# Shaping a nanobody against a Streptomyces tetratricopeptide repeat protein

The surface this nanobody covers is mostly helical. It belongs to a tetratricopeptide repeat protein from Streptomyces, and it mixes leucines and tyrosines with polar and charged side chains before running into a short loop.

The target, possibly one domain of the full protein: MIAQLQGDYQQAEDRYRASLTILVELGDRAGIARSYGQLGVLHTQQQGPADGVPYTLQALALELEVGRPPATSLFWLSRQRALLGDDAFRSLLDEQLPGQVVASIMEVTQPQDEPPPDDQSAAP

The starting nanobody: DVQLVESGGGLVQAGGSLRLSCAASGFTFSTSNMYWGRQAPGKGREWVSGIDAVIGRTAYASSVKGRFTISRDNAKNTLYLQMNNLKPEDTALYYCVKAWLRLTVENPSESDFGYWGQGTQVTVSS

Computed backbone of the complex, before any changes:
């Protein structure tokens, strides 16, 4: 069971990385953003939020660059922040981004006082 | 704290080879794009080469393409620069650089550079 699930995750990661190589060659920025977003989710679920953050940040950066809505990337950054805690999350951002950009991300990923209601429409 | 420690520099005759190493710590190396930069005497800093963290795509300044090879070993947190067919104009202080997040590793501007090491001197005699 556990070994089979790890093999399934590795297959998914291999597919996303192969797709990403092709999309970069084609210059398909929207596809690149989706692939980074998918890698962010995969790593967050399998290895932990710290491993997912760099991929989700890459997706966010591309979405902002090309003018696409960043809602999914911001959702996953907020979830990663909640799982990591503010200090660890900020430290990961500081590794990847200048301080002004880090401050902006911290502002838009602030925890809510109350989580969304538990119902059938809950995100992952 | 980000730490970048370069080594492998030295004096070499024109046409010779050197391999530079950069030991990295204090950050997640395997997800960071990395550059080599250099500064020749009396000149500004110049980007030399870059390597992407995710798919391993490499890029080179035109002056070194075909002669220099950038590589990384994520298991050892180490960045390398193999320099072949060295020329006197390659004489410079060579820096390991942890880049800010970017889509590409090609032709970065100075604002794309992040943390710099102290550098290792390469001197190519004619």
């Amino acid at each position: 069971m556990i070994a089979q699930l790890q093999g399934d995750y590795q297959q998914a990661e291999d597919r996303y990385r192969a797709s990403l190589t092709i999309l970069v060659e084609l210059g398909d920025r929207a596809g690149i953003a989706r692939s980074y977003g998918q890698l962010g989710v995969l790593h967050t679920q399998q290895q932990g939020p710290a491993d997912g953050v760099p991929y989700t940040l890459q997706a966010l950066a591309l979405e902002l660059e090309v003018g696409r809505p960043p809602a999914t990337s911001l959702f996953w950054l907020s979830r990663q922040r909640a799982l990591l805690g503010d200090d660890a999350f900020r430290s990961l951002l500081d590794e990847q981004l200048p301080g002004q950009v880090v401050a902006s991300i911290m502002e838009v990923t602030q925890p809510q006082d109350e989580p969304p209601p538990d119902d059938q429409s809950a995100a992952p | 704290d980000v730490q970048l420690v370069e080594s492998g520099g030295g004096l070499v005759q024109a046409g010779g080879s050197l391999r530079l190493s950069c030991a990295a710590s204090g950050f997640t190396f395997s997800t960071s794009n990395m550059y080599w930069g250099r500064q020749a005497p009396g000149k500004g800093r110049e980007w030399v080469s870059g390597i992407d963290a995710v798919i391993g795509r490499t890029a080179y300044a035109s002056s070194v393409k075909g002669r220099f090879t950038i590589s990384r070993d994520n298991a050892k947190n180490t960045l390398y620069l193999q320099m072949n067919n060295l020329k006197p104009e390659d004489t410079a202080l060579y820096y390991c650089v942890k880049a800010w997040l970017r889509l590409t590793v090609e032709n970065p501007s100075e604002s794309d550079f992040g943390y710099w090491g102290q550098g290792t001197q390469v001197t190519v005699s004619s």

All structures and outcomes here are computed predictions, and none has been checked by experiment. Residues are numbered sequentially along each chain, not by an antibody scheme. Each variant makes replacements in the incumbent, the best design so far, and is compared with it.

1. A53V and V54Q change the binder's CDR2 loop. Ala53 has no steady contact, while Val54 rests on target Leu20 and Tyr36 and hydrogen-bonds through its backbone to Arg17. Where these replacements are made, predicted affinity slips, and the starting design stays. No reliable bound structure emerges, so the cause is unclear.

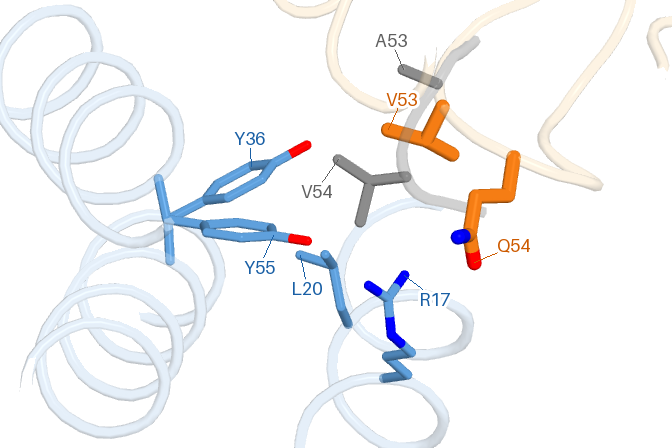
A53V and V54Q near target Arg17, Leu20 and Tyr36, with old side chains gray, new ones orange and target residues blue. In every panel, a dashed line is a polar contact in that particular model; some don't hold up in repeat predictions, and the text doesn't count them.

2. D52S and V54I alter binder Asp52, which grazes target Tyr36, and Val54, which meets Arg17, Leu20 and Tyr36. The pair is expected to weaken binding and is dropped. The variant's placement is uncertain, and neither replacement can be singled out.

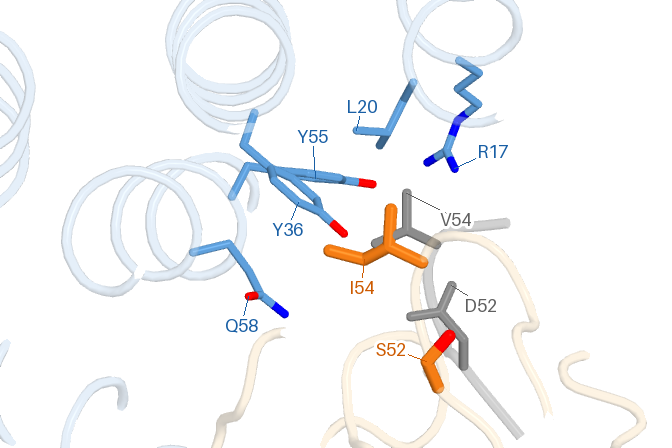
D52S and V54I beside target Arg17, Leu20, Tyr36 and Tyr55.

3. F27N replaces a CDR1 ring lying against target Glu95, and T104P changes a CDR3 residue with no steady contact. Predicted binding goes up, making this the incumbent. Binder Asn27 forms a backbone hydrogen bond to Glu95, and binder Val2 and Thr28 settle against that glutamate as Lys98 eases away. Pro104 stays off the target. A smaller residue at 27 may let CDR1 sit closer, though proline could also help by stiffening CDR3.

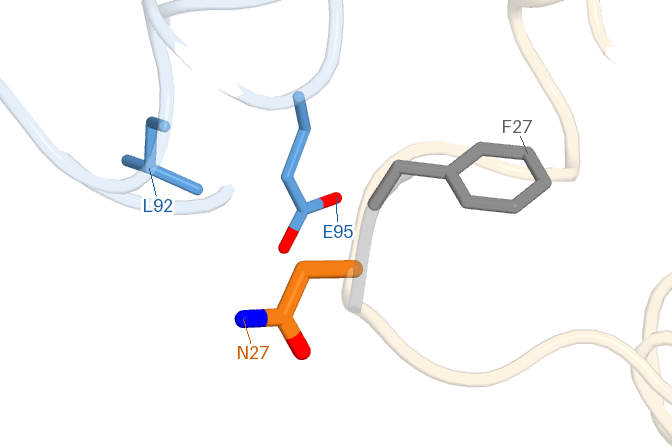
F27N with target Leu92 and Glu95.

4. W100K, R102E and Y115H all fall in CDR3. Binder Trp100 covers target Gln96, Leu97 and Pro98, Arg102 brushes Ala61, and Tyr115 leans on Glu95 while hydrogen-bonding to the Asp94 backbone. With all three made, modelled affinity falls steeply, and the incumbent stands. The variant cannot be placed reliably. Losing the broad tryptophan ring is one plausible cause.

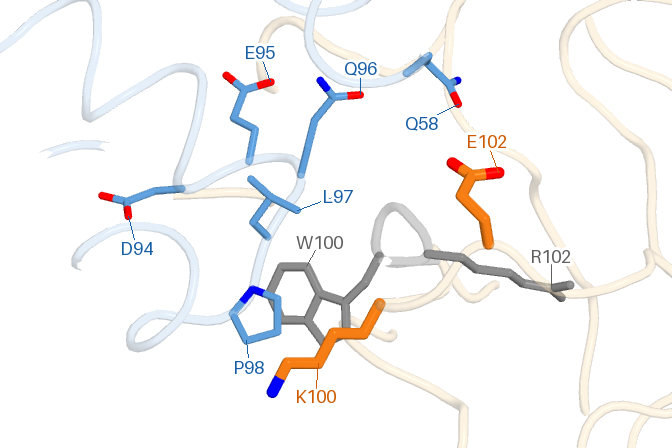
W100K and R102E with target Gln58 and the stretch from Asp94 to Pro98.

5. V54P changes the binder valine touching target Tyr36, and Y115V removes the tyrosine that meets Asp94 and Glu95. These replacements are expected to reduce binding and are not kept. Pro54 still touches Tyr36, and binder Leu101 gains target Ala61, but Val115 has no lasting contact. Valine is probably too short to do the tyrosine's job, although proline may share the blame.

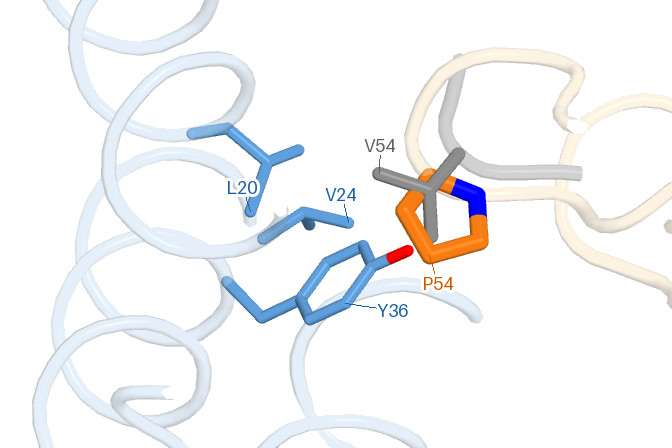
V54P with target Leu20, Val24 and Tyr36.

6. V54T alone swaps a methyl for a hydroxyl on the binder residue against target Tyr36. Computed binding rises, and the replacement is carried forward. Thr54 contacts both Leu20 and Tyr36 and hydrogen-bonds to the latter, while binder Arg102 gains contacts with target Gln58 and Ala61. Threonine likely suits this partly polar spot because it keeps valine's shape while offering the tyrosine a partner.

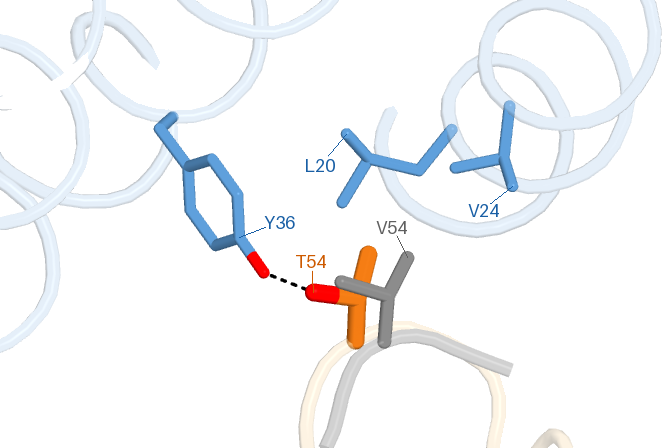
V54T with target Leu20, Val24 and Tyr36.

7. K98E reverses the charge of a binder lysine that hydrogen-bonds to the target's Glu95 backbone, and W100K removes the ring covering Gln96 to Pro98. Where both are made, predicted affinity drops sharply, so the incumbent remains. There is no trustworthy structure to inspect, but glutamate cannot donate the lysine's hydrogen bond and may repel Glu95, while lysine is a poor stand-in for a flat ring.

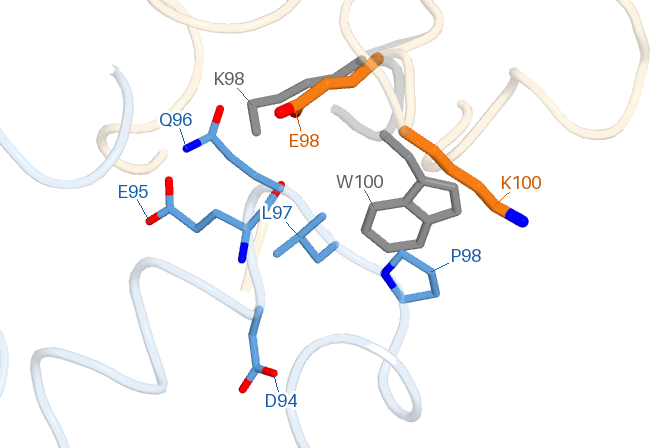
K98E and W100K along target Asp94 to Pro98.

8. N27F, T54Q and R102F span all three binding loops. Binder Asn27 bonds to target Glu95, Thr54 meets Leu20 and Tyr36, and Arg102 contacts Gln58 and Ala61 near the like-charged Arg29. The trio is expected to weaken binding greatly and is discarded. Phe27 only skims Glu95, and binder Thr28 loses its hold there. Gln54 lacks the Tyr36 hydrogen bond, and Phe102 moves to target Leu97 and Pro98. The lost polar contacts probably add up.

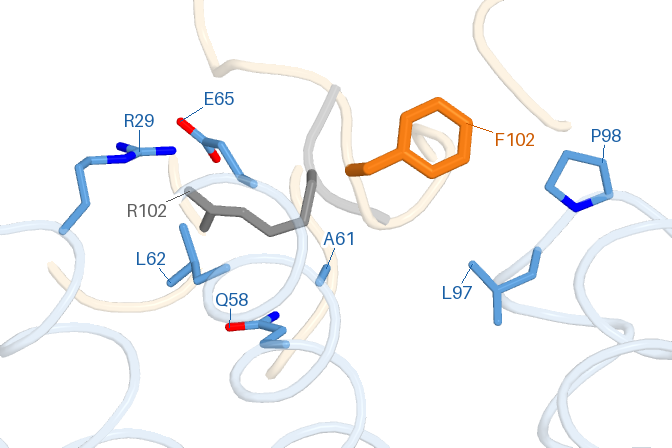
R102F with target Arg29, Gln58, Ala61, Leu97 and Pro98.

9. T28N changes a binder threonine that hydrogen-bonds to target Glu95 and touches Gln96, while W100I replaces the tryptophan over Gln96 to Pro98. Modelled binding goes far down, and neither is kept. With no dependable placement, the reason is conjecture: isoleucine may cover too little of the loop, or asparagine may fit poorly against Glu95.

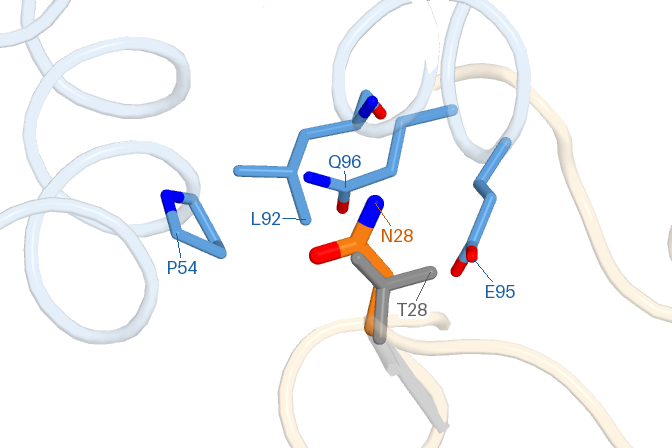
T28N with target Pro54, Leu92, Glu95 and Gln96.

10. G56D and A99G alter binder residues with no steady contact. L101I changes one that lies on target Leu57, Gln58 and Leu97 and pairs backbones with Gln96. With these replacements, predicted affinity climbs, and all three enter the incumbent. Ile101 retains those contacts and adds packing against Gln96, while Asp56 and Gly99 stay off the target. Hydrogen bonds from binder Thr54 to Tyr36 and Arg102 to Gln58 disappear, so the contacts do not clearly explain the gain.

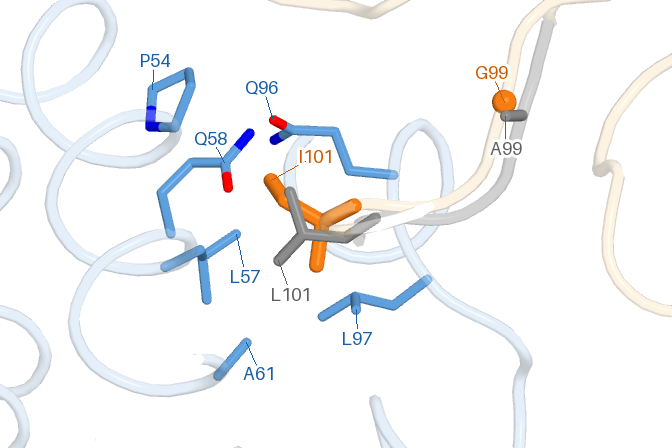
L101I and A99G with target Leu57, Gln58, Gln96 and Leu97.

11. T54S trims the binder residue at target Arg17, Leu20 and Tyr36, and Y115N shortens the one at Asp94 and Glu95. The pair is expected to cost a great deal of binding and is set aside. Ser54 hydrogen-bonds to Tyr36 but loses Leu20, and Asn115 hardly reaches Glu95. Both smaller side chains appear to surrender useful contact, which the added hydrogen bond does not make up for.

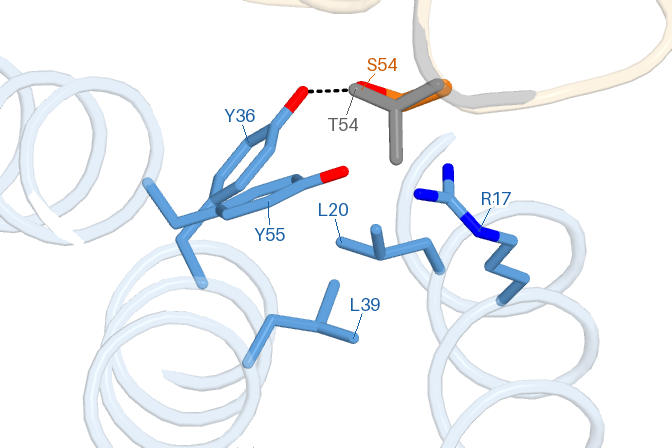
T54S with target Arg17, Leu20, Tyr36 and Leu39.

12. T31R replaces a binder threonine set against target Pro54 and Tyr55, and K98D replaces the lysine bonded to the Glu95 backbone. Predicted binding plunges, leaving the incumbent in place. No convincing complex results. Arginine may be too bulky for its site, and aspartate would put negative charge near an acidic patch.

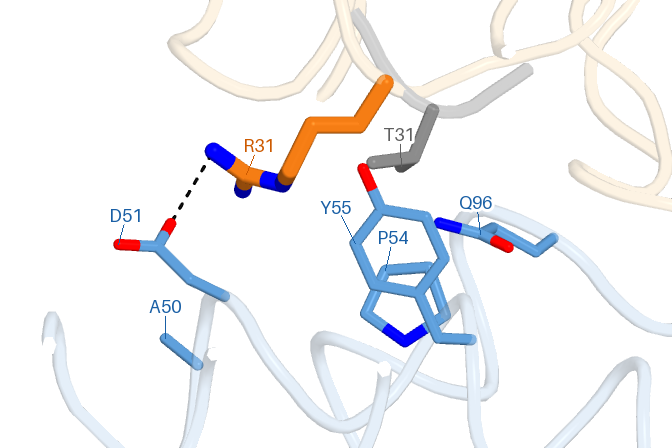
T31R with target Asp51, Pro54, Tyr55 and Gln96.

13. I55R changes only the binder isoleucine nestled against target Leu20, Thr21 and Val24. Where it is made, computed affinity falls a long way, so Ile55 stays. Arg55 finds no stable contact, and its neighbour Thr54 loses both the Arg17 hydrogen bond and its packing on Tyr36. This largely nonpolar helix face seems to need a compact hydrophobic partner, which may also hold the rest of CDR2 in position.

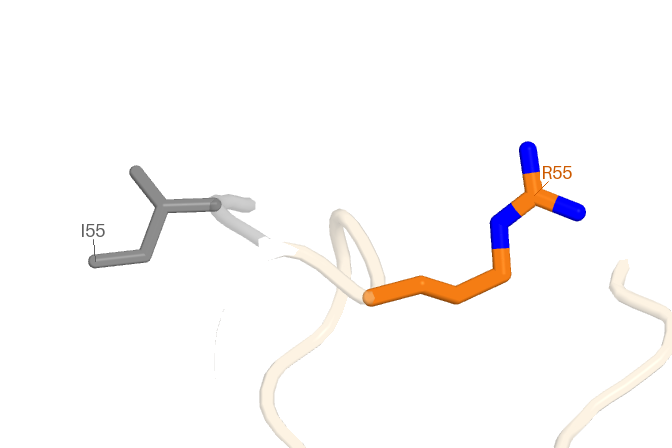
I55R on the binder, with no target residue drawn.

14. I101T changes the binder residue on target Leu57, Gln58, Gln96 and Leu97. R102N replaces an arginine that touches Ala61 and Leu62 and forms a salt bridge with Glu65, close to target Arg29. Together they are expected to improve binding, and the variant becomes the incumbent. Thr101 gives up some packing but adds a side-chain hydrogen bond to the Gln96 backbone. Asn102 keeps the arginine's packing and hydrogen-bonds to Gln58 and Glu65, while binder Thr54 regains its bond to Tyr36. The new bonds and relief from repulsion by Arg29 may both contribute.

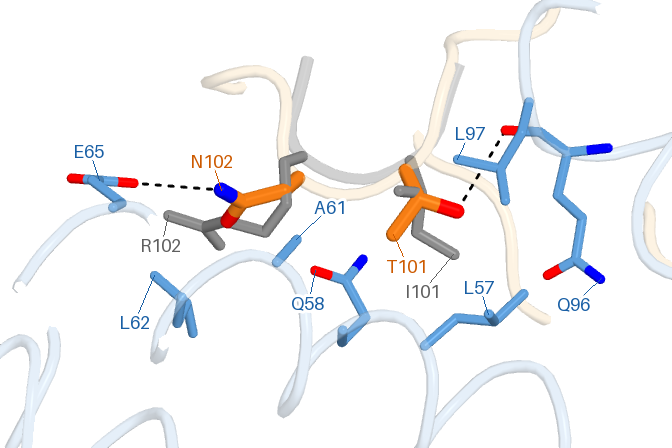
I101T and R102N with target Leu57, Gln58, Ala61, Glu65 and Gln96.

15. N27F, T31V and T101L put nonpolar side chains at three binder positions. Asn27 bonds to target Glu95, Thr31 touches Pro54 and Tyr55, and Thr101 meets Leu57, Gln58 and the Gln96 backbone. Modelled binding goes down heavily, and the incumbent holds. Val31 keeps the same partners, and Leu101 trades a hydrogen bond for more packing. Phe27 scarcely meets Glu95, and binder Thr28 loses its hydrogen bonds there. That echo of variant 8 casts suspicion on Phe27 without isolating it.

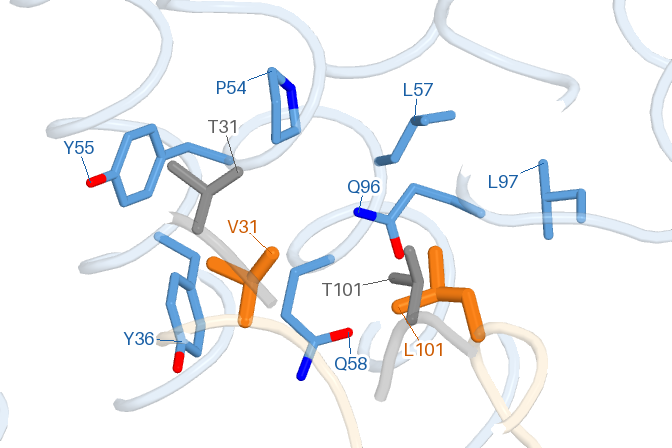
T101L and T31V with target Pro54, Tyr55, Leu57, Gln58 and Gln96.

16. T54W enlarges the binder residue at target Arg17, Leu20 and Tyr36, and W100F shrinks the ring over Gln96 to Pro98. With both made, predicted affinity declines, and they are dropped. Phe100 keeps the tryptophan's partners. Trp54 still touches Tyr36, without the hydrogen bond, and leaves Arg17 and Leu20 for target Tyr55 and Gln58. It may be too large for threonine's niche, though the smaller ring at 100 could matter too.

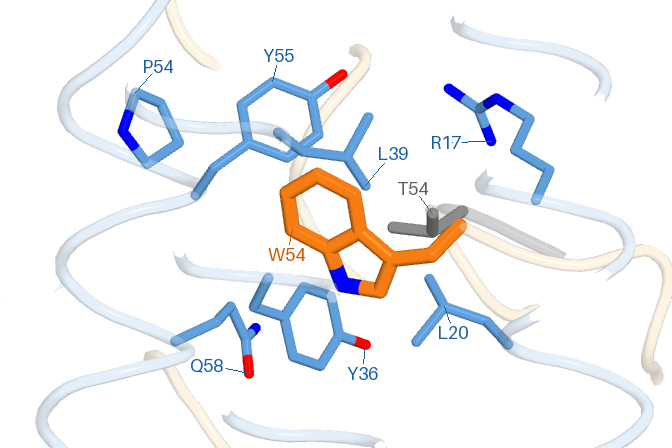
T54W with target Arg17, Leu20, Tyr36, Tyr55 and Gln58.

17. N27K replaces the binder asparagine whose backbone bonds to target Glu95, and I55T replaces the isoleucine on Leu20, Thr21 and Val24. The pair is expected to weaken binding and is not adopted. Lys27 preserves the backbone bond and reaches target Leu92, but Thr55 touches only Thr21, and binder Arg57 loses Val24. Reduced hydrophobic coverage is the likelier cause.

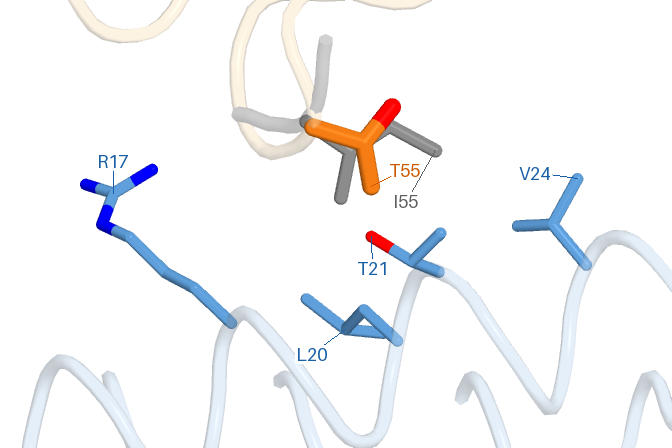
I55T with target Arg17, Leu20, Thr21 and Val24.

The best design overall is variant 14, which is predicted to bind far better than the starting nanobody and has a confidently modelled interface. It carries F27N, V54T, G56D, A99G, L101T, R102N and T104P.

Its sequence: DVQLVESGGGLVQAGGSLRLSCAASGNTFSTSNMYWGRQAPGKGREWVSGIDATIDRTAYASSVKGRFTISRDNAKNTLYLQMNNLKPEDTALYYCVKGWTNLPVENPSESDFGYWGQGTQVTVSS

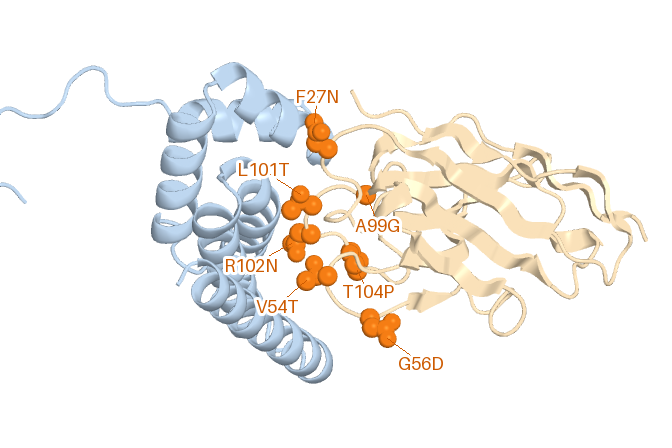
The final complex, with the target pale blue, the binder pale orange and side chains that differ from the start as orange spheres.

What does this target want from a binder? Around target Asp94 and Glu95, the predictions favor a cluster of hydrogen bonds from binder Asn27, Thr28, Lys98 and Tyr115. Beside it, they favor Trp100 as a broad cover for target Gln96 to Pro98. Every variant that changes binder position 28, 98, 100 or 115 is predicted to bind less well, although each also carries other replacements.

On the helices, the predictions favor compact side chains. Binder Ile55 supplies hydrophobic contact with target Leu20 and Val24, and Thr54 combines packing with a hydrogen bond to Tyr36. These two preferences have the clearest support, since each was examined by a single replacement. Binder Thr31 fits against target Pro54 and Tyr55, while the small polar pair Thr101 and Asn102 links the Gln96 backbone, Gln58 and Glu65.

The predictions argue against arginine at binder position 55. More tentatively, they also disfavor threonine there, phenylalanine at 27, a bulky residue at 54, an acid at 98, a nonaromatic residue at 100 and a short side chain at 115.